Scientist: Which surface of the target, the HICA protein, does this nanobody cover?

Colleague: A patch rich in charged residues, where a loop, neighbouring strands and parts of two helices meet. Every structure and binding effect we discuss is a computational prediction, not a measurement.

Scientist: The target sequence is MTVFKSRKVVSSLKRKGFVEEPRDHMTYTLCDEDGKLTTIWTKVSHNGQDINKYLIKQMSNQTRLSKEDFEDLINCPLSKEMYYKKLRDKGLL

The starting nanobody is DVQLQESGGGLVQAGGSLRLSCAASGSIDDFVMMGWWRQAPGKEREFVARIFDTGNTKLADSVKGRFTISIDSAENTLALQMNRLKPEDTAVYYCFAVGSFLYWGQGTQVTVSS

Positions run sequentially along each chain, without antibody numbering. The first mutant is F52→D, in the binder's CDR2, where the phenylalanine lies against target E33, E81 and Y84. Does the binder attach better afterwards?

Colleague: No, it is predicted to attach far less well. No reliable pose emerges. Aspartate probably fails by removing the ring and placing a negative charge beside target glutamates.

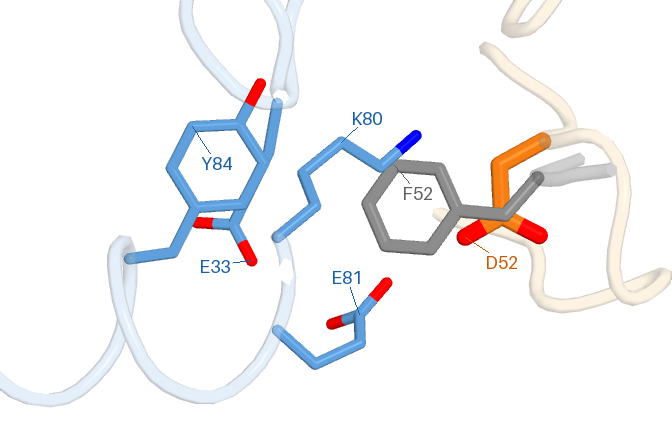
F52→D near target E33, E81 and Y84, with the old side chain gray, the new one orange and target residues blue. In every panel, a dashed line is a polar contact in that particular model; the text follows the consensus of the predictions, so the two can differ.

Scientist: Should I expect F52→W, at the same spot against target E33, E81 and Y84, to leave binding intact or change it?

Colleague: Expect a large change for the worse, again with no dependable pose. Tryptophan is aromatic too, so its size or shape may be the trouble.

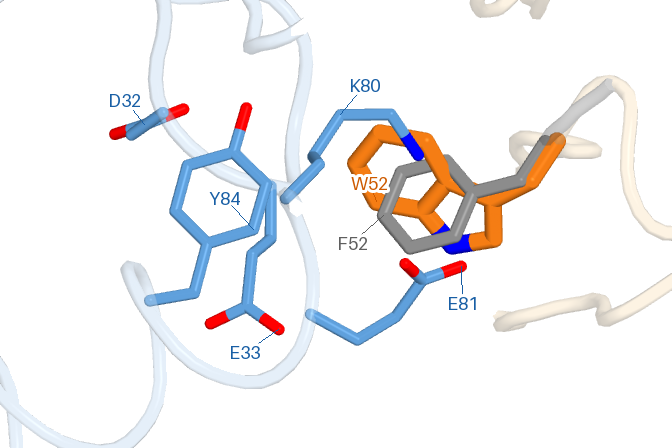
F52→W, overlaid on the earlier pose, near target E33, E81 and Y84.

Scientist: Binder V32, in CDR1, rests on target R15. Describe the change in predicted affinity from V32→S.

Colleague: Predicted affinity holds about steady. Serine still touches R15 and adds a backbone hydrogen bond with target K80, perhaps offsetting the smaller nonpolar surface. The starting design remains the running best.

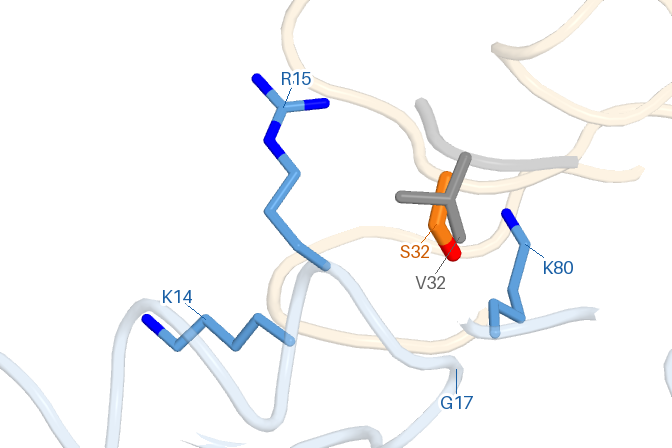
V32→S near target R15 and K80.

Scientist: In CDR3, binder S100 forms a backbone-to-backbone hydrogen bond with target E20. Is S100→G a downgrade from the running best?

Colleague: No, a predicted upgrade, and it becomes the running best. The same hydrogen bond remains, so the contacts don't explain the gain. Glycine's flexibility may let the loop settle more easily against the target strand.

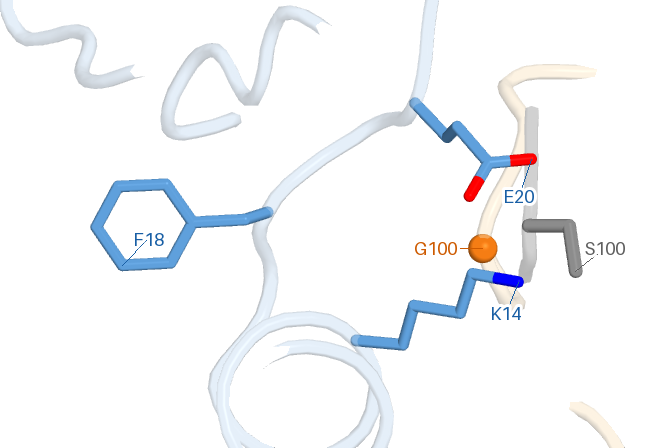
S100→G near target F18 and E20.

Scientist: Binder F52 contacts target E33, E81 and Y84, and binder T54 hydrogen-bonds to E81. If the binder carried F52→Y/T54→R, would binding get stronger?

Colleague: No, it is predicted to weaken sharply, and the pose becomes uncertain. Arginine might seem to suit a glutamate, but it is far longer than threonine, and tyrosine adds a hydroxyl. Either could be responsible.

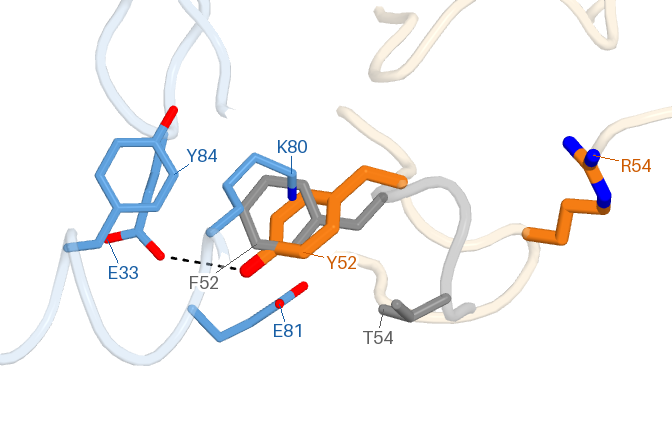
F52→Y/T54→R near target E33, K80, E81 and Y84.

Scientist: F52→Q/G100→W replaces the binder's ring on target E33, E81 and Y84, and its glycine bonded to target E20. Does binding drop?

Colleague: Yes, predicted binding drops steeply, with no trustworthy pose. Glutamine lacks the flat nonpolar face, and tryptophan may crowd the backbone pairing, but their effects can't be separated.

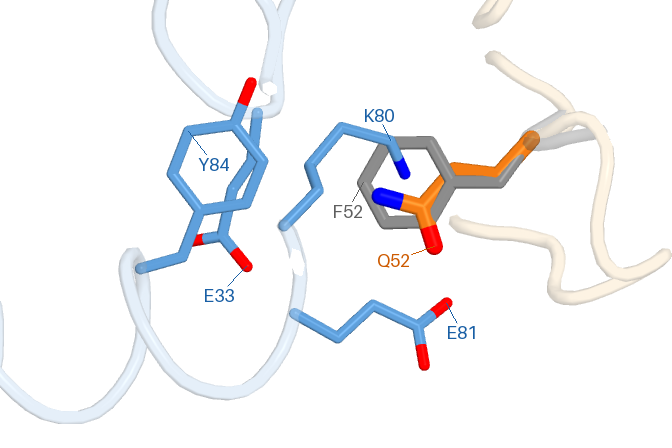
F52→Q, overlaid on the earlier pose, near target E33, E81 and Y84.

Scientist: In CDR2, binder R50 touches target E33 and hydrogen-bonds to its backbone, while binder K58 forms a salt bridge with target D34. Does R50→H/K58→R attach better?

Colleague: No, far less well in the prediction, which finds no convincing pose. Histidine is shorter than arginine and mostly uncharged, so it may serve this acidic loop poorly. The replacement at 58 keeps the charge but alters the shape, and could contribute too.

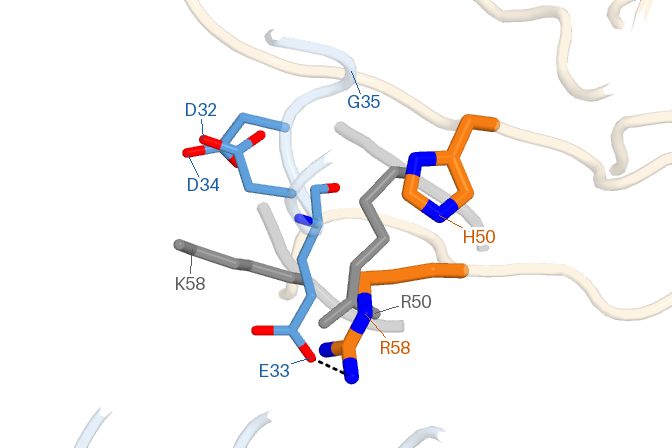
R50→H/K58→R near target E33 and D34.

Scientist: Binder F96, at the base of CDR3, sits on target G35. Should I expect F96→L to leave binding intact?

Colleague: No, expect it to become much worse. The binder is no longer placed with any certainty. Glycine leaves the target backbone exposed, and a flat ring probably covers it better than branched leucine.

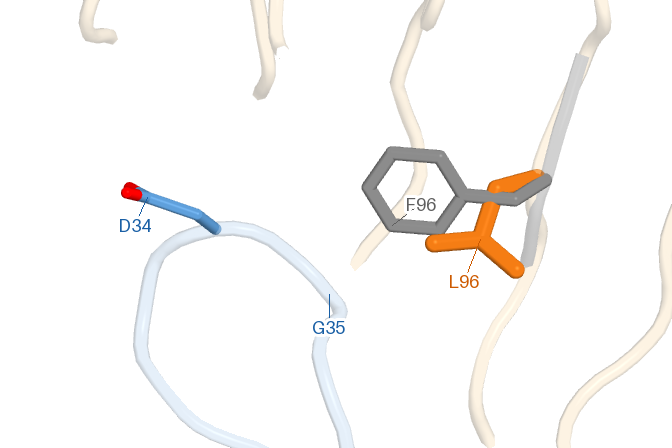
F96→L, overlaid on the earlier pose, near target D34 and G35.

Scientist: F52→W comes up again, now with G100 in the binder and the phenylalanine still on target E33, E81 and Y84. How does predicted affinity change?

Colleague: Predicted affinity falls a long way. This time there is a pose, and tryptophan touches the same residues, but binder V32 loses a contact it has with target K80 in the running best. The larger ring may disturb the neighbouring fit.

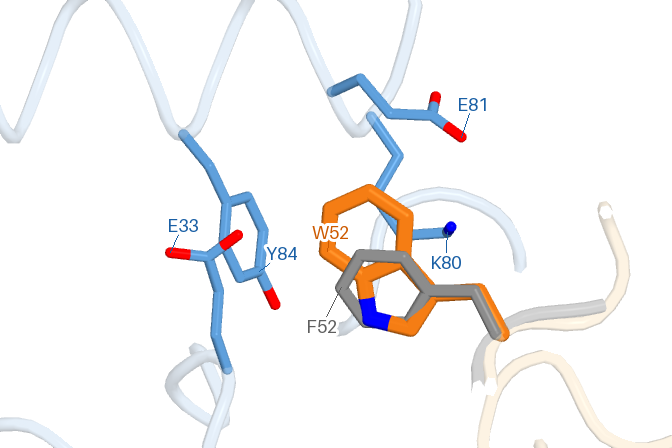
F52→W near target E33, K80, E81 and Y84.

Scientist: Binder D53, in CDR2, forms a salt bridge with target K80. Should D53→M be considered a downgrade?

Colleague: Yes, a large predicted downgrade, without a credible pose. Methionine cannot pair with lysine's charge, which suggests that this salt bridge helps anchor CDR2.

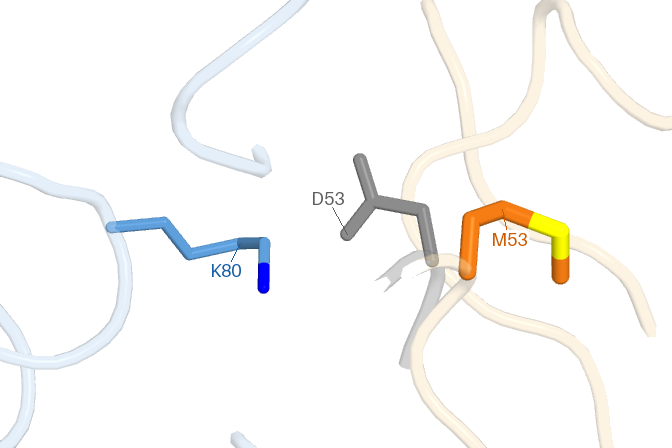
D53→M, overlaid on the earlier pose, near target K80.

Scientist: In the running best, binder V32 touches both target R15 and K80. Would V32→S strengthen binding in this setting?

Colleague: No, predicted binding would weaken. Serine keeps the K80 contact but loses R15. In the starting design it kept R15 and was neutral, so its cost seems to depend on the rest of the binder.

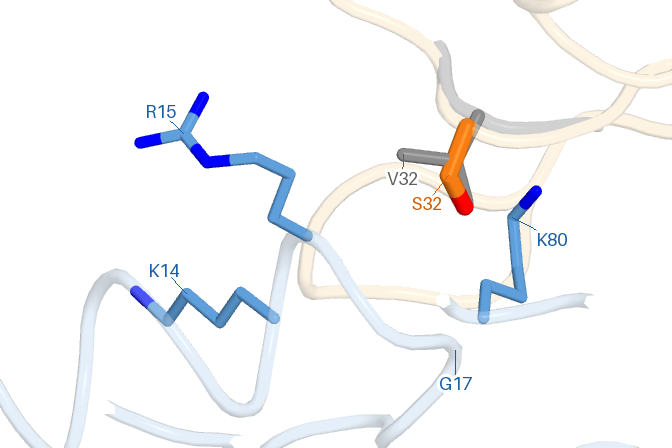
V32→S near target R15 and K80.

Scientist: Judge F96→E, which replaces the binder's ring over target G35. Does binding drop?

Colleague: Yes, it is predicted to drop heavily, and no firm pose is found. Glutamate gives up the flat surface and brings a negative charge near target D34, both plausible costs.

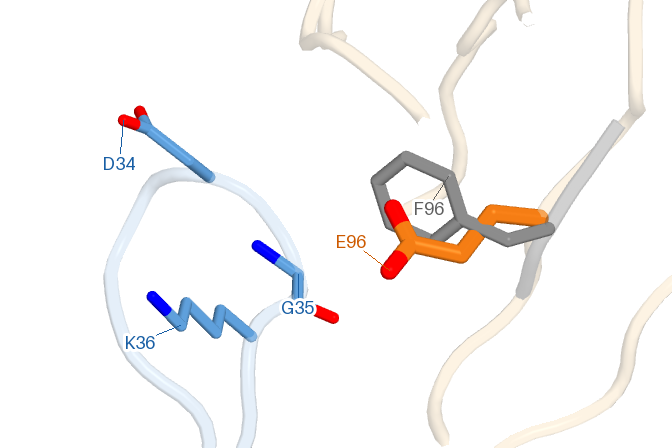
F96→E, overlaid on the earlier pose, near target D34, G35 and K36.

Scientist: F52→Y/T54→S changes the binder's ring on target E33, E81 and Y84, and its hydrogen-bond partner for E81. Does it attach better?

Colleague: No, it is predicted to attach far less well, with the pose unresolved. Serine preserves threonine's hydroxyl, so I suspect the tyrosine, although this pair alone can't establish that.

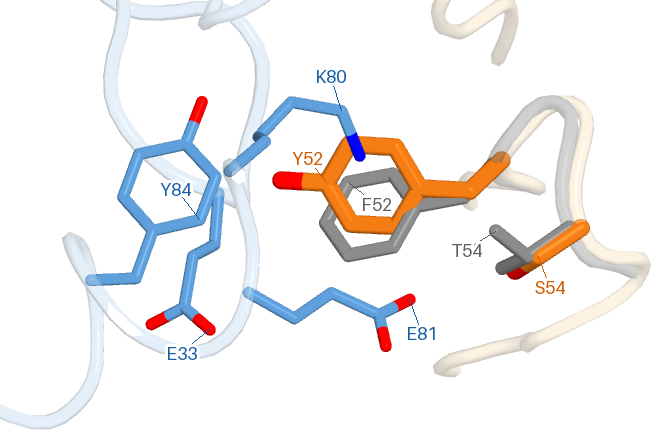
F52→Y/T54→S, overlaid on the earlier pose, near target E33, E81 and Y84.

Scientist: Binder T54 hydrogen-bonds to target E81, and binder F101, in CDR3, only grazes target V19 and E20. Should I expect T54→S/F101→R to change binding?

Colleague: Yes, for the better in the prediction, and both replacements join the running best. Serine keeps the E81 bond, while arginine brushes target V19, E20 and P22. A positive charge near E20 may help, but no salt bridge appears, and neither replacement can take the credit alone. That S54 is tolerated here strengthens the case against Y52.

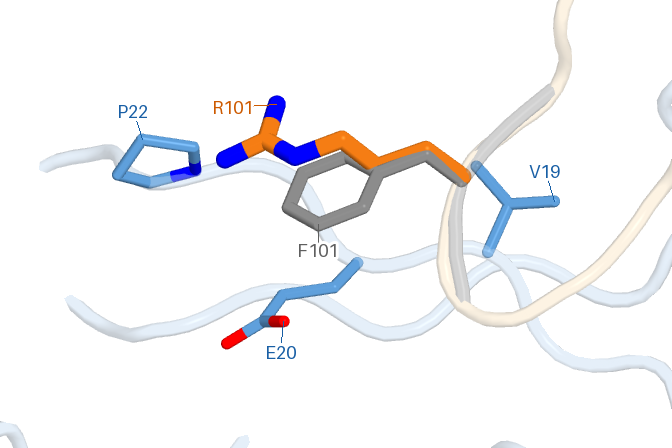
F101→R near target V19, E20 and P22.

Scientist: Binder F96 now lies on target D34 as well as G35. Describe the change in predicted affinity from F96→Y.

Colleague: Predicted affinity falls sharply. Tyrosine keeps only G35 and the binder shifts, with its V32 leaving target K80 and its F52 leaving target E33. There seems to be no room for the hydroxyl. With the leucine and glutamate results, this points to a need for a flat, nonpolar ring of just this size.

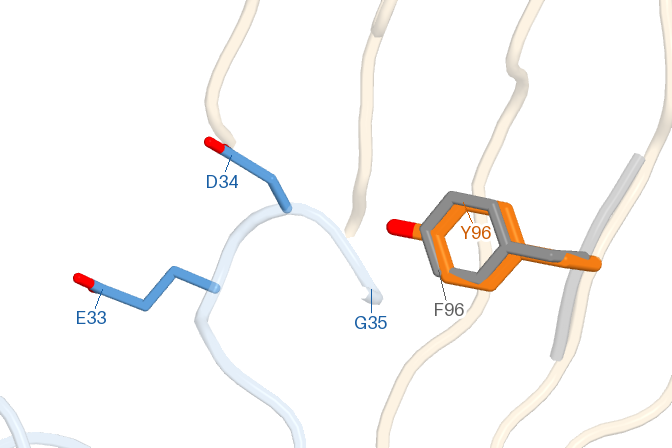
F96→Y near target E33, D34 and G35.

Scientist: Binder M33, in CDR1, lightly touches target D32, E33, G35 and Y84, and binder R101 skims target V19, E20 and P22. Is M33→L/R101→H a downgrade?

Colleague: Yes, a large one in the prediction. Yet leucine keeps the same light contacts, histidine rests on target E20 and hydrogen-bonds to its backbone, and binder R50 gains a salt bridge with target E33. Those contacts don't account for the loss. Leucine's branching or the missing positive charge could be responsible.

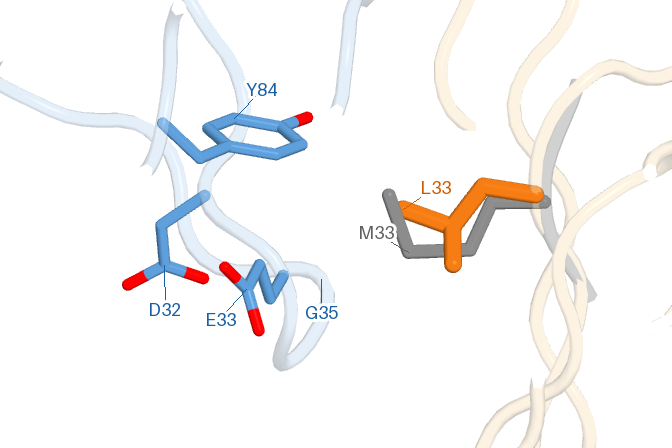
M33→L near target D32, E33, G35 and Y84.

Scientist: Binder G99, in CDR3, makes no lasting contact with the target. If the binder carried G99→Y, would binding get stronger?

Colleague: Yes, it is predicted to get stronger, and Y99 enters the running best. The ring lies against target K14 and R15, whose long side chains and positive ends suit an aromatic face. That apparently outweighs binder L102 losing its packing against target V19 and L37.

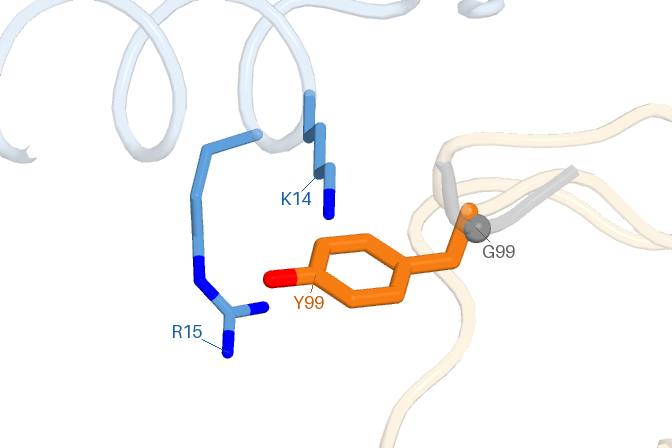
G99→Y near target K14 and R15.

Scientist: Judge V32→W, where the binder's valine touches target R15 and K80. Does binding drop?

Colleague: Yes, predicted binding drops a great deal. Tryptophan reaches target G17, K80 and Y84 but leaves R15. Binder L102 regains target L37, yet binder R50 stops packing on target E33, and binder F52 loses target E81 and Y84. The bulky ring probably displaces CDR2 from its site.

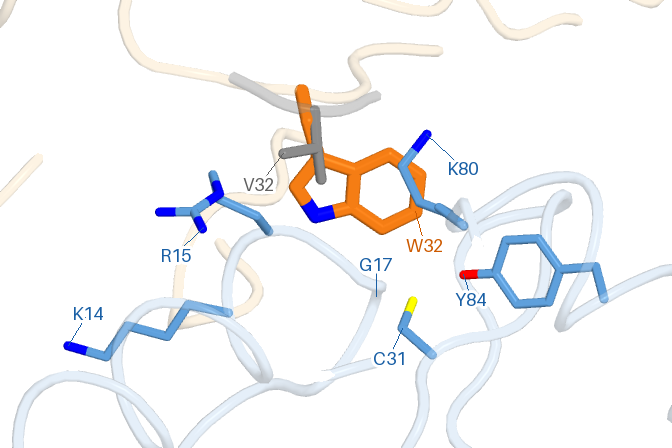
V32→W near target R15, G17, K80 and Y84.

Scientist: Binder Y99 lies on target K14 and R15, while binder L102 only just reaches target V19, G35 and L37. Does Y99→G/L102→K attach better?

Colleague: No, it is predicted to attach less well. Glycine makes no stable contact. Lysine rests on target V19 and hydrogen-bonds to the backbone of target G35, and binder M33 settles on G35, but binder D53 comes close to the like-charged target E81. Losing the tyrosine is the likely cost, given its earlier benefit, while lysine's own effect is unclear.

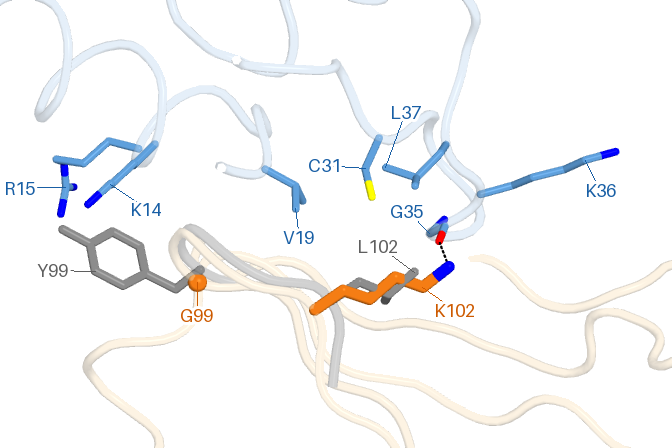
Y99→G/L102→K near target K14, R15, V19 and G35.

Scientist: Which design comes out best overall?

Colleague: The one carrying T54→S/G99→Y/S100→G/F101→R. It is predicted to bind far better than the start, with a confidently modelled interface.

Its sequence is DVQLQESGGGLVQAGGSLRLSCAASGSIDDFVMMGWWRQAPGKEREFVARIFDSGNTKLADSVKGRFTISIDSAENTLALQMNRLKPEDTAVYYCFAVYGRLYWGQGTQVTVSS

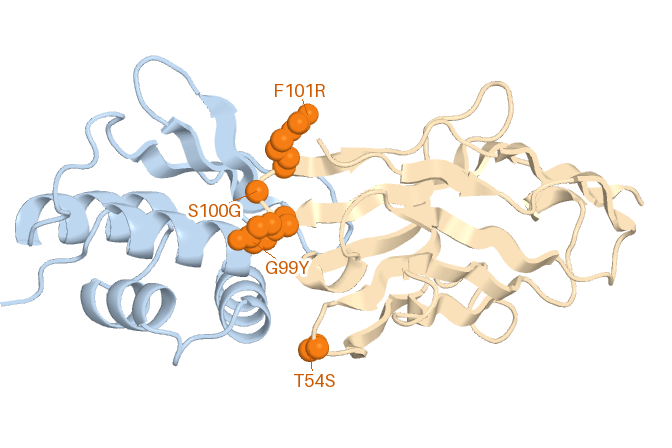
The whole final complex, with the target pale blue, the binder pale orange and side chains that differ from the start as orange spheres.

Scientist: What does this target want from a binder?

Colleague: The predictions favor a close fit around its acidic loop. Binder R50 holds the backbone of target E33, binder K58 pairs with target D34, and framework residues W37 and F47 also meet D34, though these two are never varied. Phenylalanine is favored at binder 96, over target G35, and at binder 52, against target E33, E81 and Y84.

Along the helices, they favor an aspartate at binder 53 for target K80, a small hydroxyl side chain at 54 for target E81, a compact valine at 32 between target R15 and K80, and a tyrosine at 99 over target K14 and R15. Glycine at binder 100 suits the backbone pairing with target E20, and arginine at 101 is favored in combination with S54.

They argue against replacing either key phenylalanine, even with another aromatic, against removing the charge at binder 53, and against bulk at binder 32. The predicted gains come from keeping those anchors and mostly adjusting CDR3, and new contacts elsewhere are no guarantee of improvement.